Researcher: The target is a DUF3168 domain-containing protein from the Terrabacteria group.

Target sequence: MILDDIKSFIVQNALADESVIKYDYDSAKGEDLLLLTLCDNIPCDLAMRSRVRITVKFSDLKLTRDTCFALYNLLFPEDNFQKAIVVNGKTMHIKLNQGPYFADKDPSKRHGYVLDITVTYNR

Starting antibody Fv, with heavy (HC) and light (LC) chains each numbered sequentially: VH: EVHLQQSGPELVKPGASVKMSCKTSGYTFELYSMHWMKQSHGKSLEWIGGIFPYNGEITYNQKFKVRATLTVGRSSSTAYMDLRSLTSEDSAVYYCVRAFGLDIGIFDVWGAGTTVTVSS VL: DIVLTQSPGSLTVSLGQRATISCRASESLYSGFFNELHWYQQKPGQSPKLLIYRASTLAFGIPARFNGSGSGTDFALTINPVEADDVATYFCQQGSKSPATFGGGTKLEIK

Here is the predicted structure of the unmutated complex.
């Protein structure tokens, strides 16, 4: 599953512990959260194209912003908005859709930063 | 809860080998590298090396590479260190440590240590 | 190997005072958009405990009276106010280049 590979990349780059990384649904009770949402998943010949929204909501606002921007800079160094990365032997082609951006309309009043990407990979 | 359970103390003679274990629980073993540290009595810590359980990739401190061997048992979520050709200078506490991030990473969870005593 | 020099080697303070421990690196620890300098507390008879990572980020469950600062080659750990539970040896550690290296430690005592 592509979200498992993105989670591995995040943990392996020391951006968030696995305990705060959740898929698709925000079940946190104000605790630190890094949410991976699979927004679209399209098979294309020998590849899959997945749209993934990464939402960071930590109690520390500076850490929230710094974590999201660190992830952006790892994926898109020098603002190259398209990059191939390798995680656990799997090559993934990452394209920036939008972000990082501040999301202040969370019903829980927790502030977040969002990074929206498209991932293309073979299976 | 993340927990690292290290094997008990070892009393050995010079020239012997020792194999220590570090059984883990409370986290996904394959997501984090496991590292080993040496601390001689009253001294600072020395990094021995680290192993990434997902693929078995190992990085050694060159000081220890000849005498230390790091392995993992993925099905048992256990890390091992074999230390060979022991001398009195190897008498120390040896820690297993979970690292957050690859290569060196951030050492966020420590075992209680295995005391090794090398006596003549 | 990167050498970390801690000062002072030992420090005695009164309860409620500020303690400052410095760590100087032989080369810059800035790597991959972070200063890879980490601080650990080791109480007598215990294993080390992560306090602060990447120069200034508090580890989970660490009280805010611990503070990390600095960048590049010069870093500091500040404890304010010092409490009785803080009697320990403090180590800095770099994760910028292999092999990982530790400072010599600073022993904190209470008057």
């Amino acid at each position: 599953m592509i979200l498992d590979d993105i989670k591995s990349f995040i943990v392996q780059n020391a951006l968030a512990d696995e305990s705060v990384i959740k898929y698709d649904y925000d079940s946190a009770k104000g605790e630190d959260l890094l949410l991976l949402t699979l927004c679209d998943n399209i098979p294309c010949d020998l590849a899959m194209r997945s749209r993934v929204r990464i939402t960071v909501k930590f109690s520390d606002l500076k850490l929230t912003r710094d974590t999201c921007f660190a992830l952006y800079n790892l994926l898109f160094p020098e603002d190259n908005f398209q990059k191939a990365i390798v995680v656990n032997g799997k090559t993934m082609h990452i394209k920036l859709n939008q972000g990082p951006y501040f999301a202040d309309k969370d019903p829980s009043k927790r502030h977040g930063y969002v990074l929206d990407i498209t991932v293309t990979y073979n299976r | 809860e993340v927990h690292l359970q290290q094997s008990g103390p070892e009393l050995v003679k010079p020239g012997a080998s020792v194999k220590m274990s570090c059984k883990t629980s409370g986290y996904t073993f394959e997501l984090y590298s496991m590292h080993w540290m040496k601390q001689s009595h009253g001294k600072s810590l020395e990094w021995i090396g680290g192993i990434f359980p997902y693929n078995g990739e190992i990085t050694y401190n060159q000081k220890f590479k000849v005498r230390a061997t790091l392995t993992v048992g993925r099905s048992s979520s256990t890390a091992y260190m074999d230390l060979r050709s022991l001398t009195s200078e190897d008498s120390a506490v040896y820690y297993c440590v979970r690292a957050f991030g690859l290569d060196i990473g951030i050492f966020d969870v420590w075992g209680a240590g295995t005391t090794v005593t090398v006596s003549s | 190997d990167i050498v970390l020099t801690q000062s002072p080697g030992s420090l005695t303070v009164s309860l409620g005072q500020r303690a400052t421990i410095s760590c100087r690196a032989s080369e810059s620890l800035y790597s991959g958009f972070f200063n890879e300098l980490h601080w650990y507390q080791q109480k007598p008879g215990q294993s080390p405990k992560l306090l602060i990572y990447r120069a200034s980020t508090l580890a989970f469950g660490i009280p805010a009276r611990f503070n990390g600062s600095g960048s590049g080659t010069d870093f500091a750990l500040t404890i304010n106010p010092v409490e009785a539970d803080d009697v320990a040896t403090y180590f800095c550690q770099q994760g910028s280049k292999s092999p990982a290296t530790f400072g010599g430690g600073t022993k904190l005592e209470i008057k």

Modeller: All structures and outcomes here are computed predictions, untested by experiment.

Researcher: Is HC Leu102→Pro + LC Phe33→Asp + LC Phe34→Trp + LC Arg54→Ala an upgrade over the starting design?

Modeller: No, it's a large predicted downgrade. Originally, HC Leu102 hydrogen-bonds backbone to backbone with target Gln12, LC Phe33 meets target Asn73, LC Phe34 rests on target Leu15 and Ala70, and LC Arg54 bonds to the backbone of target Asn13 and Ala14. Proline lacks a backbone NH and alanine cannot replace arginine's bonds, but the mutant has no reliable placement, so the cause is unresolved. The start remains the incumbent.

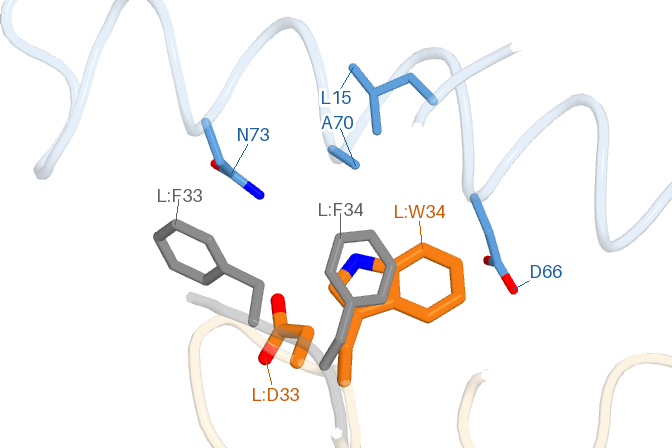
LC Phe34→Trp and Phe33→Asp overlaid on the earlier pose near target Leu15, Asp66, Ala70 and Asn73, with old side chains gray, new ones orange and target residues blue. These views use one predicted model apiece and draw its polar contacts as dashes; the text follows the consensus of the predictions, so the two can differ.

Researcher: What does HC Phe100→Met do to affinity?

Modeller: It raises predicted affinity. In CDR-H3, methionine keeps phenylalanine's contacts with target Ala14 and Ala16 and also reaches Asp17. A flexible chain probably follows this target loop better than a rigid ring. This becomes the incumbent.

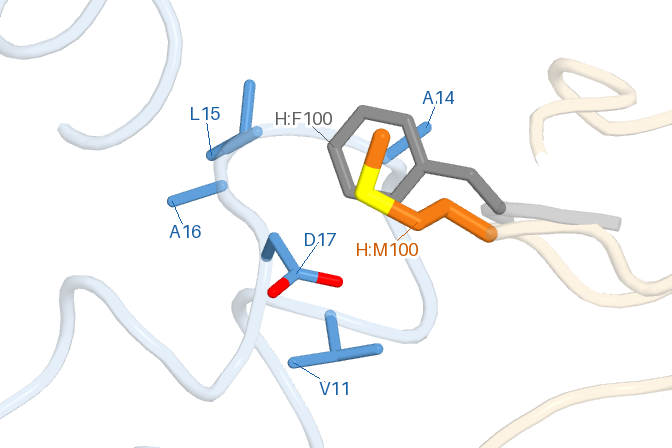
HC Phe100→Met beside target Ala14, Ala16 and Asp17.

Researcher: Determine whether binding rises after HC Leu102→Tyr.

Modeller: No, predicted binding stays about flat. Leucine's packing against target Gln12 gives way to a backbone hydrogen bond with it, and HC Tyr54 gains a bond to target Asn88's backbone. These changes may offset each other. Leu102 stays.

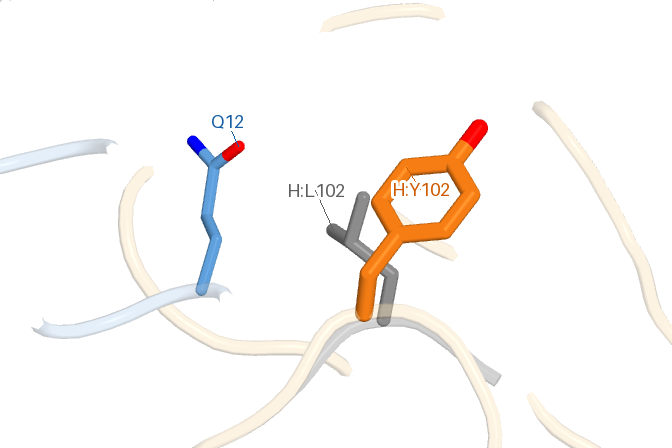
HC Leu102→Tyr beside target Gln12.

Researcher: Is HC Leu31→Phe + HC Tyr54→Gly + HC Met100→Phe + LC Ser96→Tyr an upgrade over the incumbent?

Modeller: No, it's a steep downgrade in the model, with no dependable pose. In the incumbent, HC Leu31 lies against target Ser8, Val11 and Glu18, HC Tyr54 meets target Asn88, and LC Ser96 has no stable contact. Undoing the HC methionine gain plausibly contributes, though nothing isolates it. The incumbent stands.

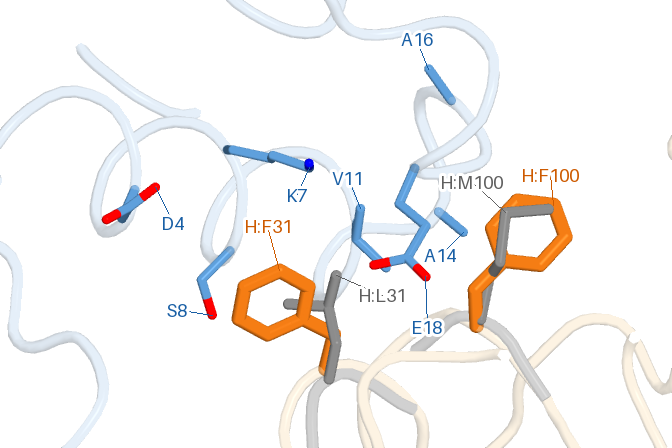
HC Leu31→Phe and Met100→Phe near target Ser8, Val11, Ala14, Ala16 and Glu18.

Researcher: How does HC Tyr27→Ile affect affinity?

Modeller: It sharply lowers predicted affinity. Both residues only graze target Glu18, so the contacts don't explain it. Perhaps the tyrosine supports the shape of CDR-H1, where HC Thr28 hydrogen-bonds to that glutamate. Tyr27 stays.

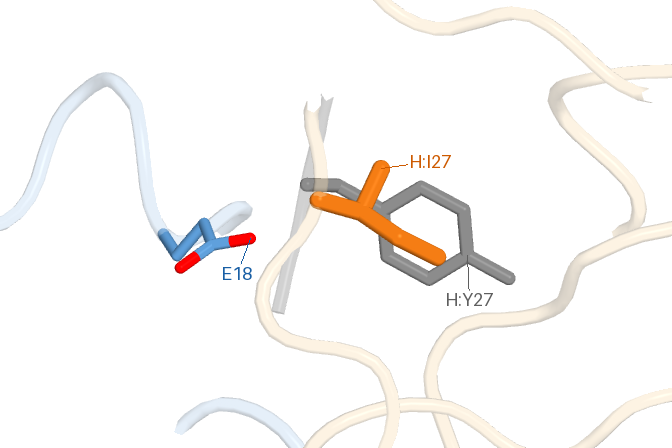
HC Tyr27→Ile beside target Glu18.

Researcher: Does binding rise after HC Leu31→Tyr + HC Tyr32→Lys + LC Phe33→Leu + LC Arg54→Trp?

Modeller: No, predicted binding falls heavily, and the complex is too uncertain to read new contacts. HC Tyr32 had covered target Val11 and Glu18 while hydrogen-bonding to Asp17 and the Glu18 backbone. Lysine suits those acids in charge but lacks the ring. LC Arg54's backbone partners may also be poorly served by tryptophan. Nothing carries forward.

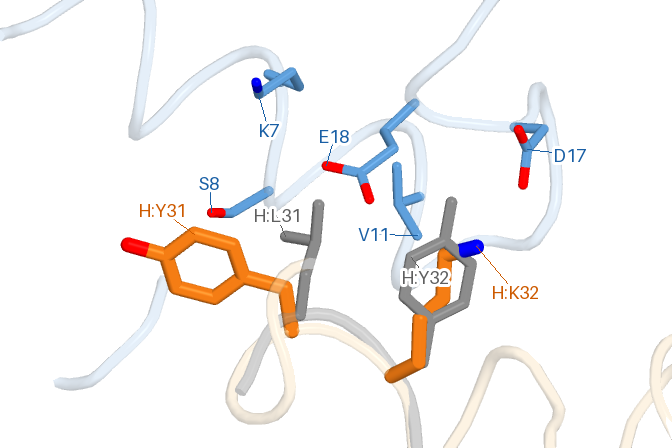
HC Leu31→Tyr and Tyr32→Lys overlaid on the earlier pose near target Ser8, Val11, Asp17 and Glu18.

Researcher: Is HC Tyr32→Asp + LC Phe33→Trp + LC Arg54→Leu an upgrade?

Modeller: No, it's a major predicted downgrade, without a trustworthy pose. Aspartate would bring negative charge toward target Asp17 and Glu18, and leucine's side chain cannot hydrogen-bond as LC Arg54 does. Either could matter, as could enlarging LC Phe33, which only brushes target Asn73. The incumbent holds.

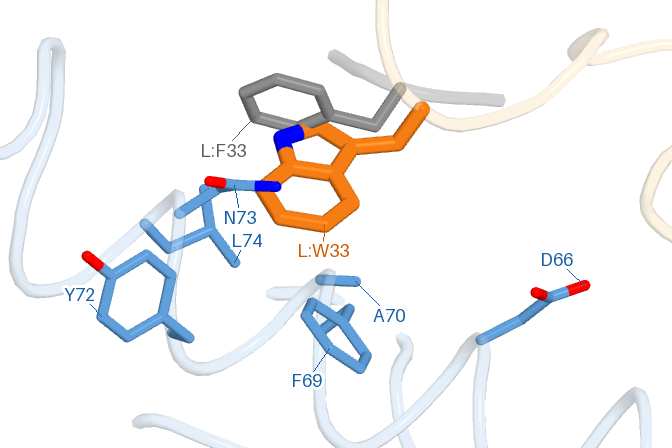
LC Phe33→Trp overlaid on the earlier pose near target Phe69, Ala70 and Asn73.

Researcher: What does HC Tyr32→Trp + HC Tyr54→Arg + HC Arg98→Leu do to affinity?

Modeller: It greatly lowers expected affinity, and no convincing pose emerges. Target Asp17 had a salt bridge from HC Arg98 and a hydrogen bond from HC Tyr32. Removing both that charge and the hydroxyl could leave it unsatisfied, close to the similarly charged HC Asp108. The set is dropped.

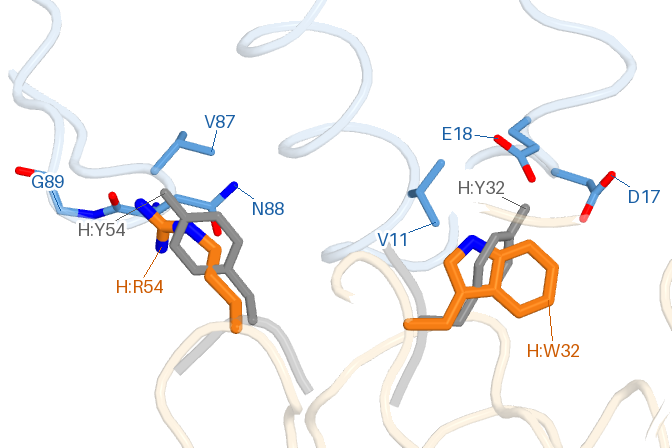
HC Tyr32→Trp and Tyr54→Arg overlaid on the earlier pose near target Val11, Asp17, Glu18 and Asn88.

Researcher: Determine whether binding rises after HC Glu30→Thr + HC Leu31→Trp + HC Met100→Leu + LC Thr57→Phe.

Modeller: Yes, predicted binding rises. HC Trp31 keeps leucine's contacts and extends along the target helix to Lys7. HC Leu100 trades target Asp17 for the nonpolar Val11, retaining Ala14 and Ala16. LC Phe57 spreads beyond target Leu63 to Asp60 and Lys62. HC Thr30 skims target Gln12, and HC Tyr54 gains a bond to target Asn88's backbone. Broader packing probably helps, but the credit can't be divided. This is the new incumbent.

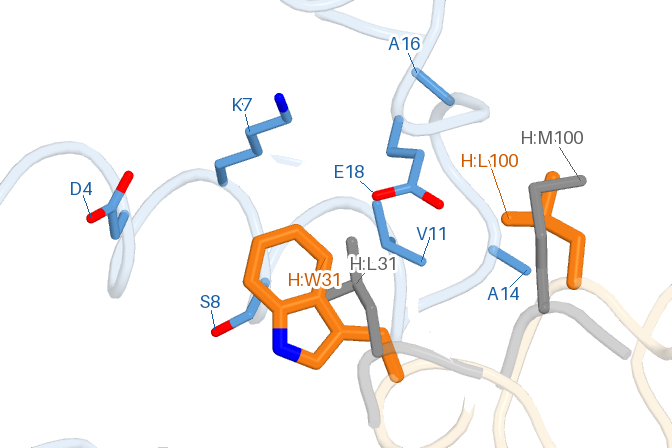
HC Leu31→Trp and Met100→Leu near target Lys7, Ser8, Val11, Ala14, Ala16 and Glu18.

Researcher: Is HC Tyr54→Gly + HC Glu57→Asp + HC Leu102→Asn an upgrade?

Modeller: Yes, it's a predicted upgrade, though the contacts don't show why. HC Gly54 gives up tyrosine's packing and hydrogen bond with target Asn88. Neither acid at HC 57 steadily touches the target, and HC Asn102 preserves leucine's backbone bond and packing with target Gln12. The Asn88 contact seems dispensable. This mutant takes over as incumbent.

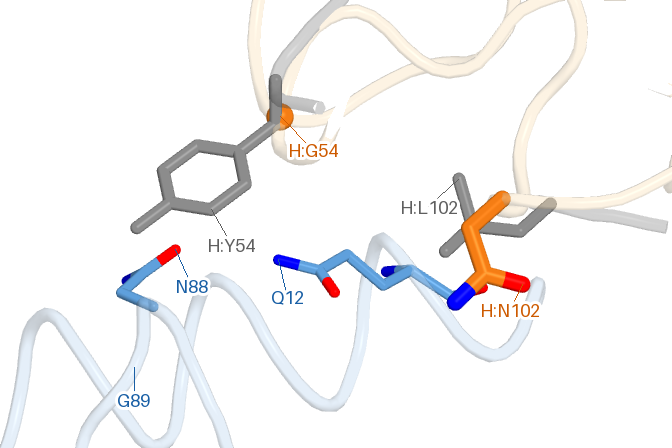
HC Leu102→Asn and Tyr54→Gly near target Gln12 and Asn88.

Researcher: What does HC Leu100→Tyr do to affinity?

Modeller: It lowers computed affinity substantially. Tyrosine still meets target Ala14 and Ala16 but loses Val11. Together with methionine's advantage over phenylalanine, that suggests an aromatic ring fits this spot poorly. Leu100 stays.

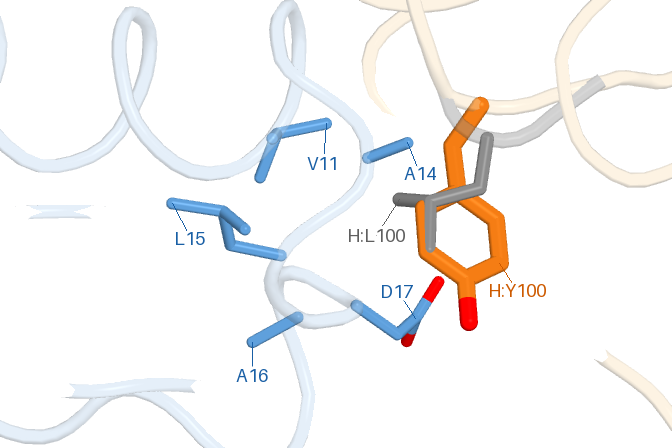
HC Leu100→Tyr beside target Val11, Ala14 and Ala16.

Researcher: Does binding rise after HC Trp31→Leu + HC Gly105→Ile + LC Phe33→Leu?

Modeller: No, it's predicted to fall a long way. HC Leu31 no longer reaches target Lys7, and HC Ile105 loses glycine's faint touch on target Ala14. LC residue 33 shifts from target Asp66, Phe69 and Ala70 to Asn73 and Leu74. LC Phe57 picks up target Asp66 as LC Phe34 loses it, while HC Leu100 and Asn102 shed packing on target Ala16 and Gln12, respectively. The whole interface may be slipping. The incumbent remains.

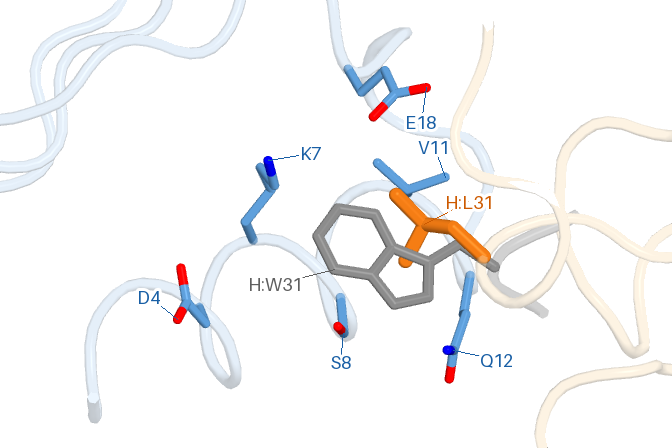
HC Trp31→Leu near target Lys7, Ser8, Val11 and Glu18.

Researcher: Is HC Trp31→Phe + HC Leu100→Val + LC Phe34→Gly + LC Phe57→Leu an upgrade?

Modeller: No, it's a severe predicted downgrade, with the binder's position left uncertain. Every substitution shrinks a contacting side chain, and glycine removes the LC ring lying over target Leu15, Asp66 and Ala70. Lost nonpolar surface is a plausible cause. None is kept.

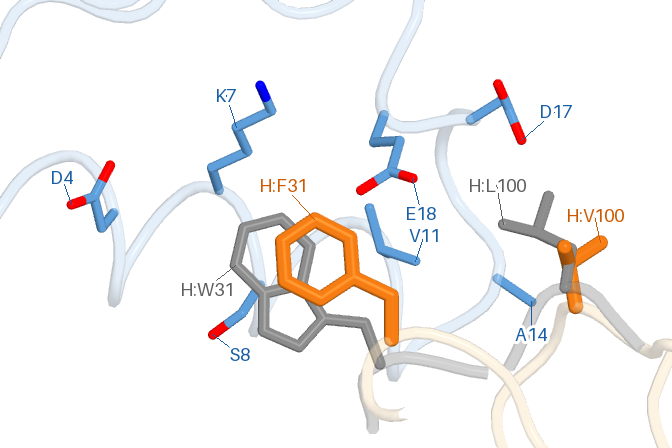
HC Trp31→Phe and Leu100→Val overlaid on the earlier pose near target Lys7, Val11, Ala14 and Glu18.

Researcher: What does HC Phe52→Arg + HC Leu100→His + LC Phe57→Met do to affinity?

Modeller: It lowers modelled affinity markedly. HC Arg52 loses phenylalanine's contact with target Gln12, and LC Met57 keeps target Leu63 but not Lys62. HC His100 bonds to target Val11's backbone and touches Ala14 and Asp17, giving up packing on Val11 and Ala16. HC Gly101's backbone bond to target Val11 and HC Asn102's packing on target Gln12 also disappear. The new bond apparently cannot repay those losses, so the incumbent stays.

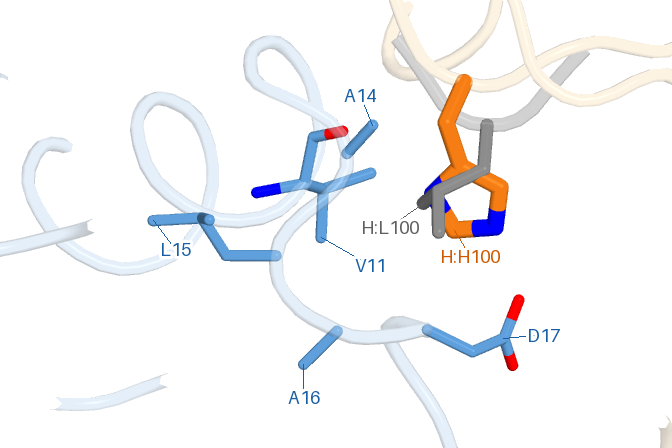
HC Leu100→His beside target Val11, Ala14, Ala16 and Asp17.

Researcher: Which design is best overall?

Modeller: The one carrying HC Glu30→Thr + HC Leu31→Trp + HC Tyr54→Gly + HC Glu57→Asp + HC Phe100→Leu + HC Leu102→Asn + LC Thr57→Phe. It is predicted to bind far better than the start, with a confidently modelled interface.

Final sequences: VH: EVHLQQSGPELVKPGASVKMSCKTSGYTFTWYSMHWMKQSHGKSLEWIGGIFPGNGDITYNQKFKVRATLTVGRSSSTAYMDLRSLTSEDSAVYYCVRALGNDIGIFDVWGAGTTVTVSS VL: DIVLTQSPGSLTVSLGQRATISCRASESLYSGFFNELHWYQQKPGQSPKLLIYRASFLAFGIPARFNGSGSGTDFALTINPVEADDVATYFCQQGSKSPATFGGGTKLEIK

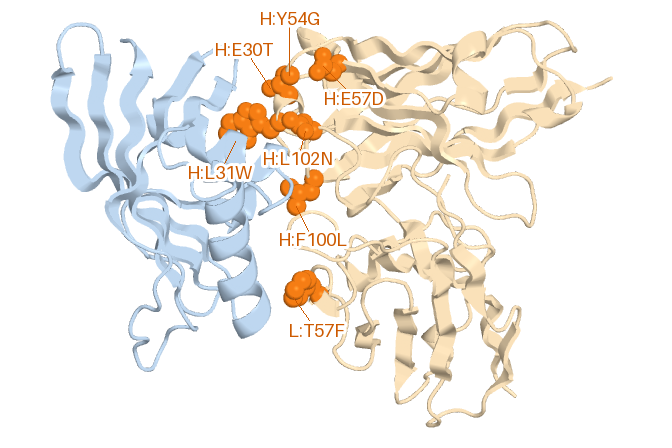
The whole final complex, with the target pale blue, the binder pale orange and side chains that differ from the start as orange spheres.

Researcher: What does this target want from a binder?

Modeller: The predictions favor an aliphatic side chain at HC 100, against target Val11, Ala14 and Ala16. The favored design surrounds it with aromatics: HC Trp31 along target Lys7 to Val11, HC Phe52 on target Gln12, and LC Phe33, Phe34 and Phe57 across the target helix spanning Lys62 to Ala70.

It also keeps polar partners: HC Thr28, Tyr32 and Arg98 for target Asp17 and Glu18, the HC Gly101 and Asn102 backbones for target Val11 and Gln12, and LC Arg54 for target Ala14's backbone.

The clearest things to avoid are aromatic rings at HC 100 and isoleucine in place of HC Tyr27. Shrinking the contacting aromatics listed above or replacing HC Tyr32, HC Arg98 or LC Arg54 also looks unfavorable, though that evidence comes only from combined substitutions.